# Mutating a two-helix minibinder against a Shewanella sensory transduction regulator

Target, a bacterial sensory transduction regulator from Shewanella (possibly a single domain): MSFSDQDAFLAEVLNNKVDKEDIPEKVSTELIENITTRELVNLLNDFSFCNAQIDLDDGDSIFSVSVEAARLLFFSNNSWSAHCGVDFFGVMVTIPLGFDTDFISKFNQNTKIGRLYTINQSCEATIYRVDVHLTGGVSKRHIYYMIKTFIDCFKQLYAGLLAKEGVYEQ

Starting binder: DDADEIIEAFRRIKEPFRERIRAIQRRIREAKEDGDDEERERLREELRRIIQAMFQMLGPLLERLIAREAKRQ

A model of the two together, with the target as the first chain:
């Protein structure tokens, strides 16, 4: 993969803009410091491009949502259930391709949301992840916007994989 | 030890995809040099299908590996 192709791909992905017209007017602006999996799944069901499935709970605070051919994982480091909320959760997607180290570094330096990192050198795979902290108060509308922005950026990255044949390692 | 089994399965399943992707990428570069836009687009469509299949087949394995690591932190 050439340096020029990698830079073009980065520029396209990093120029992602969130269409605020897709944010539902009914999503609450009340500040919360805690969110349950039920509340979050209800929030995600308002996404026009995402059908949240509550195949939640292996008892380990992880659930998933499908986007394109990939699955987004929602997780926390504390007990998280329909009745037990958390003040922190992460959103991640696994990419079964390795990106060049220089690409990862440039993406992470310039991205507005989330970060890329390598799972394991033996797997040659990458994680795209964002963390959501509720401490200090955030609204559900803000959380919706954060997740929508993350998903939109992933969609651009995914489309780039489909369109730009020379920007990733195998 | 379950993590090692997941990693081995990932490598085994990915290897045919890796070789096929390398071959298609070479053919795309050759089509570009030849100015053969029809062949280039056909090959890009094939590459799209391969990448989609990789996400579908390998994604769940990576998710299992990640879930185990997330629990440890």
């Amino acid at each position: 993969m050439s340096f020029s192709d990698q830079d073009a791909f980065l520029a396209e992905v990093l120029n992602n803009k969130v269409d605020k017209e897709d944010i539902p007017e009914k999503v609450s602006t009340e500040l919360i410091e805690n969110i349950t999996t039920r509340e979050l799944v209800n929030l995600l069901n308002d996404f026009s491009f995402c059908n949240a499935q509550i195949d939640l709970d292996d008892g380990d605070s992880i659930f998933s949502v499908s986007v394109e051919a990939a699955r987004l994982l929602f997780f926390s480091n504390n007990s998280w259930s329909a009745h037990c909320g958390v003040d922190f959760f992460g959103v991640m997607v696994t990419i079964p391709l390795g990106f060049d180290t220089d690409f990862i570094s440039k993406f992470n330096q310039n991205t507005k949301i989330g970060r890329l990192y390598t799972i394991n050198q033996s797997c040659e795979a990458t994680i795209y992840r964002v963390d959501v902290h509720l401490t200090g108060g955030v609204s559900k509308r803000h959380i919706y916007y954060m997740i929508k922005t993350f998903i939109d950026c992933f969609k651009q990255l995914y489309a780039g994989l489909l369109a730009k044949e020379g920007v990733y390692e195998q | 030890d379950d993590a090692d089994e997941i990693i081995e399965a990932f490598r085994r399943i990915k290897e045919p995809f890796r070789e096929r992707i390398r071959a298609i990428q070479r053919r795309i570069r050759e089509a570009k040099e030849d100015g053969d836009d029809e062949e280039r687009e056909r090959l890009r469509e094939e590459l799209r299908r391969i990448i989609q299949a990789m996400f579908q087949m390998l994604g769940p394995l990576l998710e299992r590996l990640i879930a185990r690591e997330a629990k440890r932190q």

Binder helix 1 runs past the target's Ser122, Cys123 and Glu124. Helix 2 reaches from the target helix carrying Leu161 and Leu162, across Pro96, to the strand bearing Arg71. All structures and changes in binding here are computed, not measured. Mutated residues belong to the binder, and the baseline is the best design so far.

## The contact face of helix 2

The first variant is Leu47→Asp/Leu62→Ile/Glu63→Lys. Leu47 grazes target Tyr168, Leu62 nestles among target Thr94, Pro96, Ile119 and Ala125, and Glu63 pairs with target Arg71. This binder is predicted to bind far more weakly than the baseline. No reliable pose emerges, though placing lysine opposite Arg71 is a plausible liability.

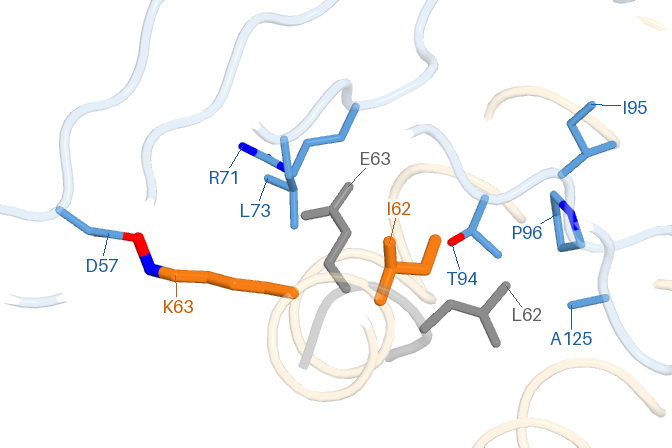
Leu62→Ile/Glu63→Lys near target Arg71, Thr94 and Pro96, with old side chains gray, new ones orange and target residues blue. Each close-up shows one of several predicted models, with close polar atoms joined by dashes; the text counts only contacts that most of the models share.

Next is Arg18→Glu/Lys32→Tyr/Ile51→Ser. Arg18 forms a salt bridge with target Glu124, Lys32 has no lasting partner, and Ile51 touches target Leu161, Leu162 and Tyr168. In silico, affinity declines sharply. The binder cannot be placed with confidence; charge reversal at 18 and lost nonpolar bulk at 51 are both suspects.

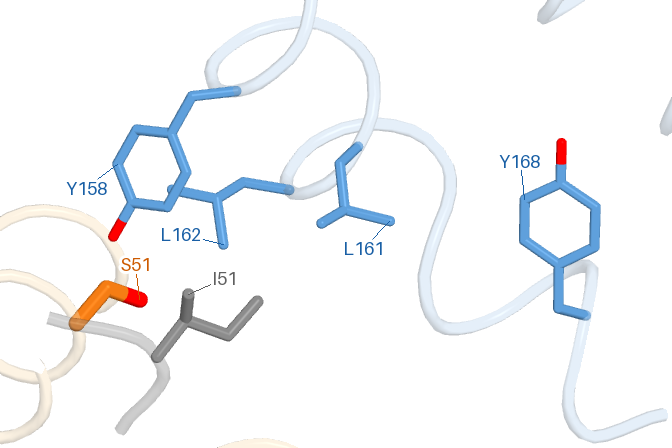
Ile51→Ser beside target Leu161, Leu162 and Tyr168.

Arg48→Asn/Leu62→Gln alters the residues lying against target Leu162 and Pro96, respectively. In a word, the prediction is worse, and by a lot. The pose shifts: Asn48 hydrogen-bonds to target Tyr158, while Gln62 leaves leucine's site for target Leu73. A polar amide probably suits that largely nonpolar site poorly.

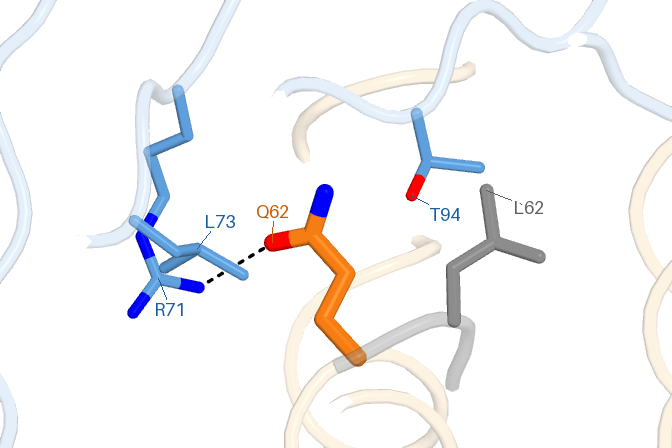
Leu62→Gln near target Arg71, Leu73 and Thr94, with the old binder overlaid on the new pose.

## Helix 1 and the Cys123 region

In Phe10→Tyr/Arg44→Gln, the original ring rests on target Pro96 and Cys123, and the arginine bonds to target Glu165 and the Ala163 backbone. Once these mutations are introduced, the binder becomes tighter in the model, and both carry forward. Tyr10 keeps the ring contacts and adds a hydrogen bond to the Cys123 backbone. Gln44 has no stable partner, but binder Arg29 takes over Glu165. The new hydroxyl may help, though neither mutation is tested alone.

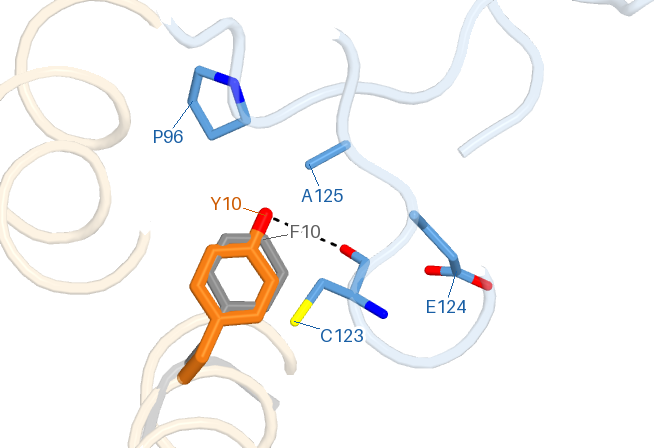
Phe10→Tyr beside target Pro96 and Cys123.

Arg18→Lys/Arg29→Lys/Leu58→Arg changes the partners of target Glu124, Glu165 and Pro96, in that order. This binder is predicted to bind much more weakly than the baseline. Lys18 keeps its salt bridge, Lys29 does not, and Arg58 reaches the target's Thr94 backbone. The pose moves, and binder Tyr10 and Leu62 lose Pro96, suggesting that a long, charged residue at 58 disrupts the nonpolar core.

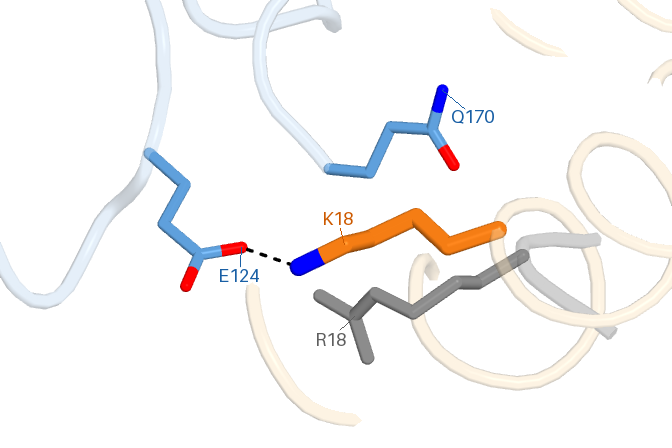
Arg18→Lys near target Glu124 and Gln170.

## Helix 2 from Leu162 to Arg71

In Leu47→Phe/Phe55→Tyr/Leu62→Phe, Leu47 starts out brushing target Leu162 and Tyr168, Phe55 sits among target Ala69, Ala70, Ile95, Pro96, Tyr158 and Leu161, and Leu62 adjoins Pro96. Computed affinity falls steeply, and no dependable pose is found. Each replacement is larger, so crowding is possible, as is a cost for burying the Tyr55 hydroxyl.

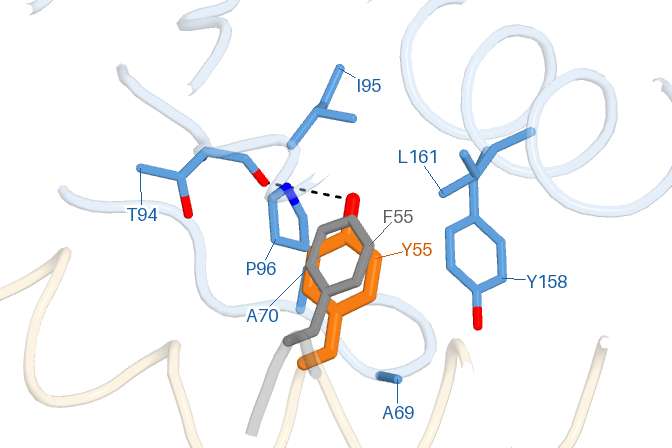
Phe55→Tyr amid target Ala69, Ile95, Pro96, Tyr158 and Leu161.

Leu62→Gln/Glu63→Gln/Leu65→Ile involves the leucine beside target Pro96, the partner of target Arg71, and a leucine skimming target Asn120 and Cys123. The predicted verdict is much worse. Gln62 retains only target Thr94, Gln63 loses the salt bridge, and Ile65 meets target Ile119. Giving up nonpolar contact and a charge pair together likely explains the drop.

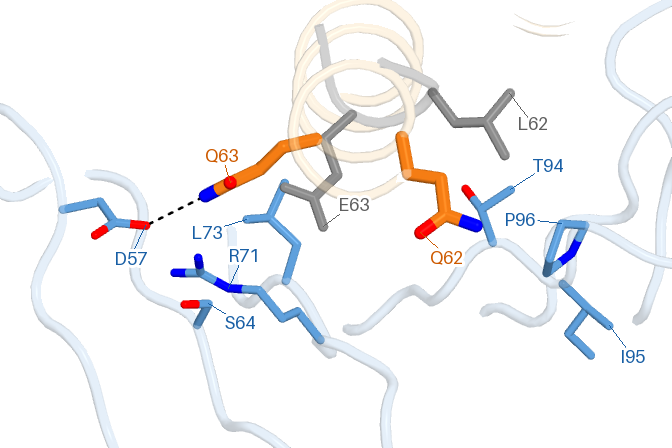
Leu62→Gln/Glu63→Gln near target Arg71, Leu73, Thr94 and Pro96.

Ile51→Leu/Glu63→Arg replaces residues touching target Leu162 and Arg71, respectively. With these in place, the modelled binder becomes weaker. Leu51 moves to target Leu161. Arg63 still lies against target Arg71 and Leu73, but now brings like charges together, a probable penalty.

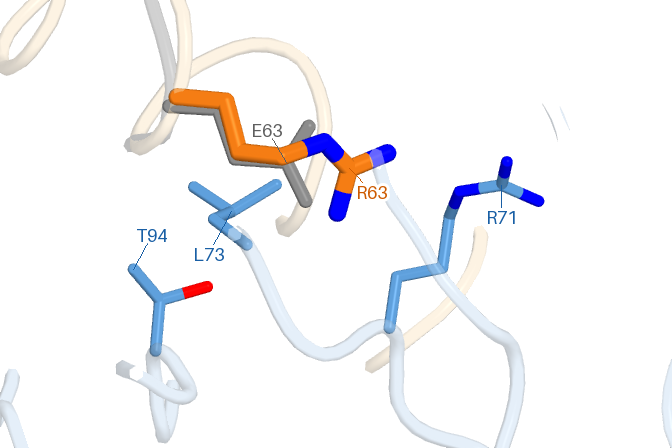
Glu63→Arg beside target Arg71 and Leu73.

Arg48→Tyr/Ile51→Val changes neighbors that both contact target Leu162. This binder is expected to bind more weakly than the baseline. Both new residues still touch Leu162, so the contacts do not explain the loss; valine may simply fill the space less well.

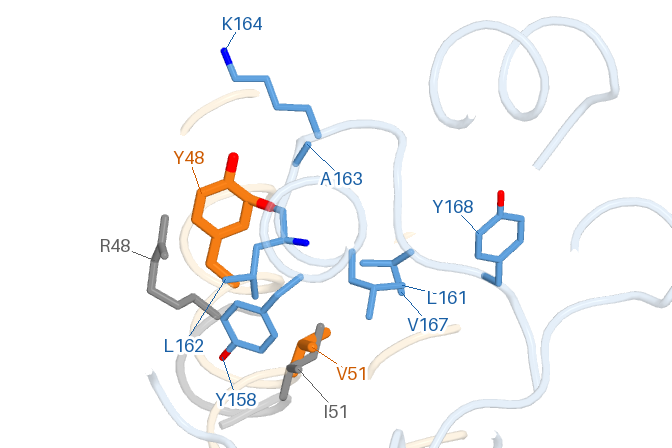
Arg48→Tyr/Ile51→Val near target Leu161, Leu162 and Tyr168.

## Around Ser122 and Glu124

In Arg11→Glu/Leu65→Gln, the arginine initially hydrogen-bonds to the target's Ser122 backbone, and the leucine only skims the target. In silico, affinity is on par with the baseline, which stays. Glu11 bonds to Ser122 and touches target Cys123, while Gln65 makes no lasting contact. Binder Tyr10 loses its hydrogen bond, so that bond may be dispensable, or offset by new helix 1 contacts with target Glu169.

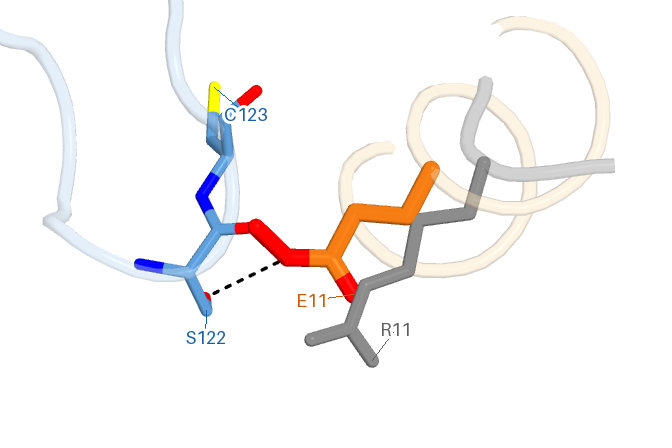
Arg11→Glu beside target Ser122 and Cys123.

Arg11→Ile/Glu69→Asp again replaces the partner of target Ser122, along with a glutamate that has no steady contact. In a word, the prediction is neutral, and neither mutation is kept. Ile11 leans on Ser122 without hydrogen bonding, and Asp69 stays free. Position 11 apparently needs neither its charge nor that bond.

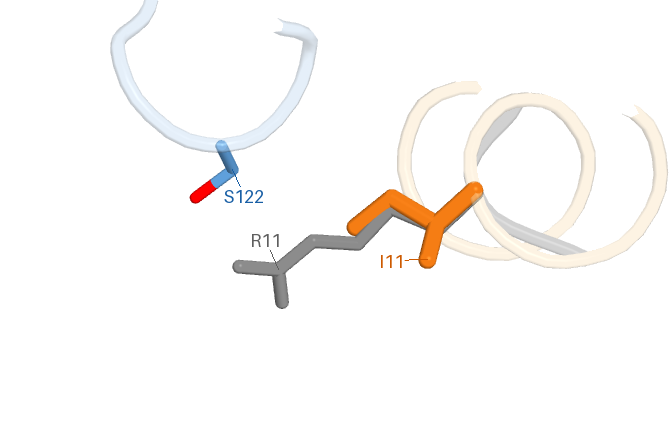
Arg11→Ile beside target Ser122.

Lys14→Thr/Arg18→Val replaces residues that both pair with target Glu124; Lys14 also bonds to the backbones of target Pro96, Cys123 and Glu124. Once mutated, the binder becomes far weaker by prediction and has no convincing pose. Short, uncharged side chains presumably cannot sustain this network.

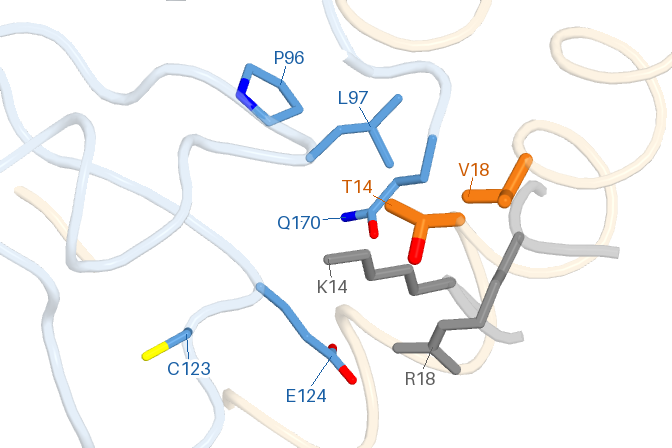
Lys14→Thr/Arg18→Val near target Pro96, Cys123 and Glu124.

## The edges of the interface

In Ile21→Arg/Gln52→Ala/Ala67→Arg, Ile21 starts out grazing target Tyr168, Gln52 touches target Ala69, and Ala67 has no regular partner. This binder is predicted to bind more strongly and becomes the baseline. Arg21 pairs with target Glu165, displacing binder Arg29. Arg67 forms salt bridges with target Asp57 and Asp60 and lies against target Ile62, while Ala52 makes little contact. Matching the acidic rim likely helps, though the credit cannot be divided.

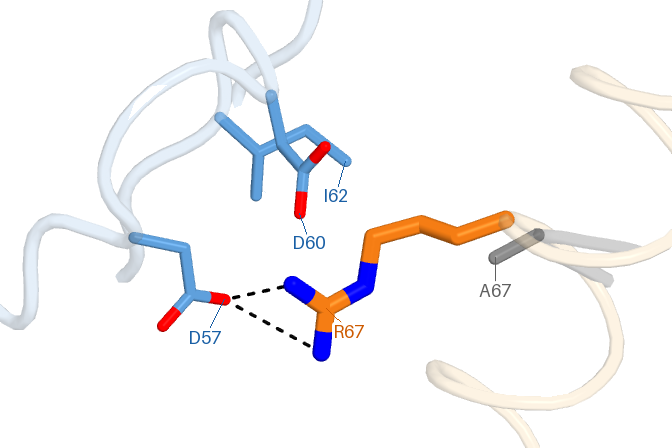
Ala67→Arg beside target Asp57, Asp60 and Ile62.

Next comes Arg11→Lys/Glu33→Asp/Gly59→Ser. Arg11 bonds to target Ser122, Glu33 is unengaged, and Gly59 just reaches target Thr94. Computed affinity is level with the baseline, which is retained. Lys11 touches Ser122 without hydrogen bonding, Asp33 remains free, and Ser59 bonds to Thr94. That bond may merely repay the cost of shedding water.

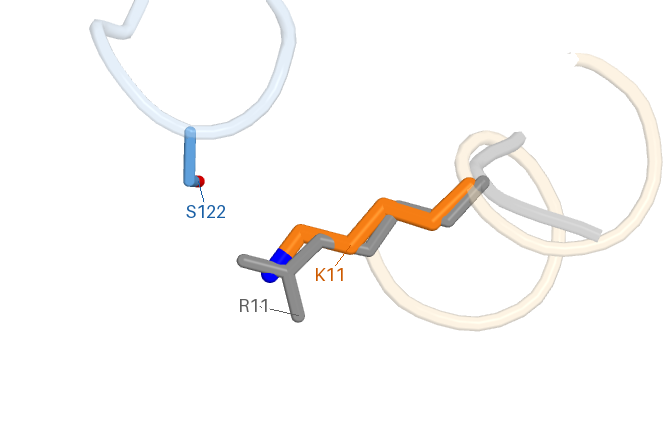
Arg11→Lys beside target Ser122.

In Arg48→Lys/Ile66→Leu, the arginine now rests on target Val167 and the isoleucine on target Met92 and Ile127. The predicted verdict is neutral, so the baseline stands. Both keep those contacts, with Lys48 adding target Leu162 and Leu66 adding target Ile119. Similar chemistry seems to serve equally well here.

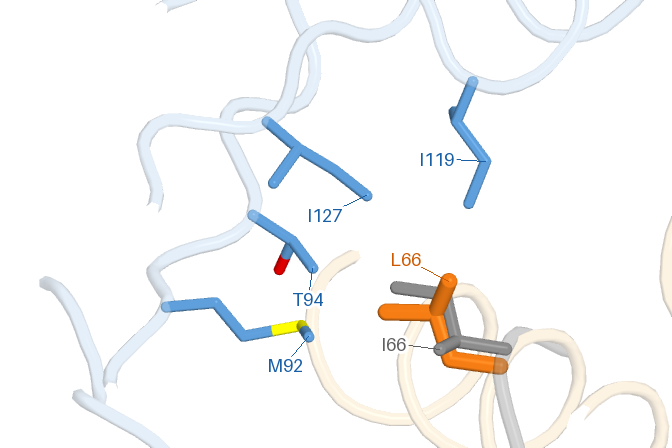
Ile66→Leu among target Met92, Ile119 and Ile127.

## The whole interface

The best design carries Phe10→Tyr/Ile21→Arg/Arg44→Gln/Gln52→Ala/Ala67→Arg. It has a confident modelled interface and is predicted to bind far better than the start.

Final binder: DDADEIIEAYRRIKEPFRERRRAIQRRIREAKEDGDDEERERLQEELRRIIAAMFQMLGPLLERLIRREAKRQ

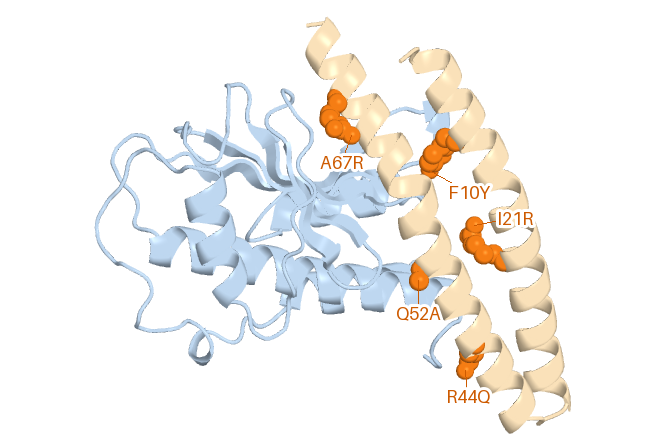
The final complex, with the target pale blue, the binder pale orange and side chains that differ from the start as orange spheres.

The predictions favor a nonpolar core around target Pro96 and Leu162, supplied by the binder's aromatic ring at 10, Ile51, Phe55, Leu58 and Leu62. Around it, they favor complementary charges: long basic residues at binder positions 14 and 18 near target Glu124, arginine at 21 for target Glu165 and at 67 for target Asp57 and Asp60, and glutamate at 63 for target Arg71. Binder position 11 tolerates varied chemistry, and 48 and 66 accept conservative swaps.

They disfavor polar, charged or bulkier replacements in the helix 2 core, reshaping Ile51 or Leu62, a positive charge facing target Arg71, and removing the basic residues near target Glu124. Because every variant combines mutations, these preferences for individual positions remain inferences.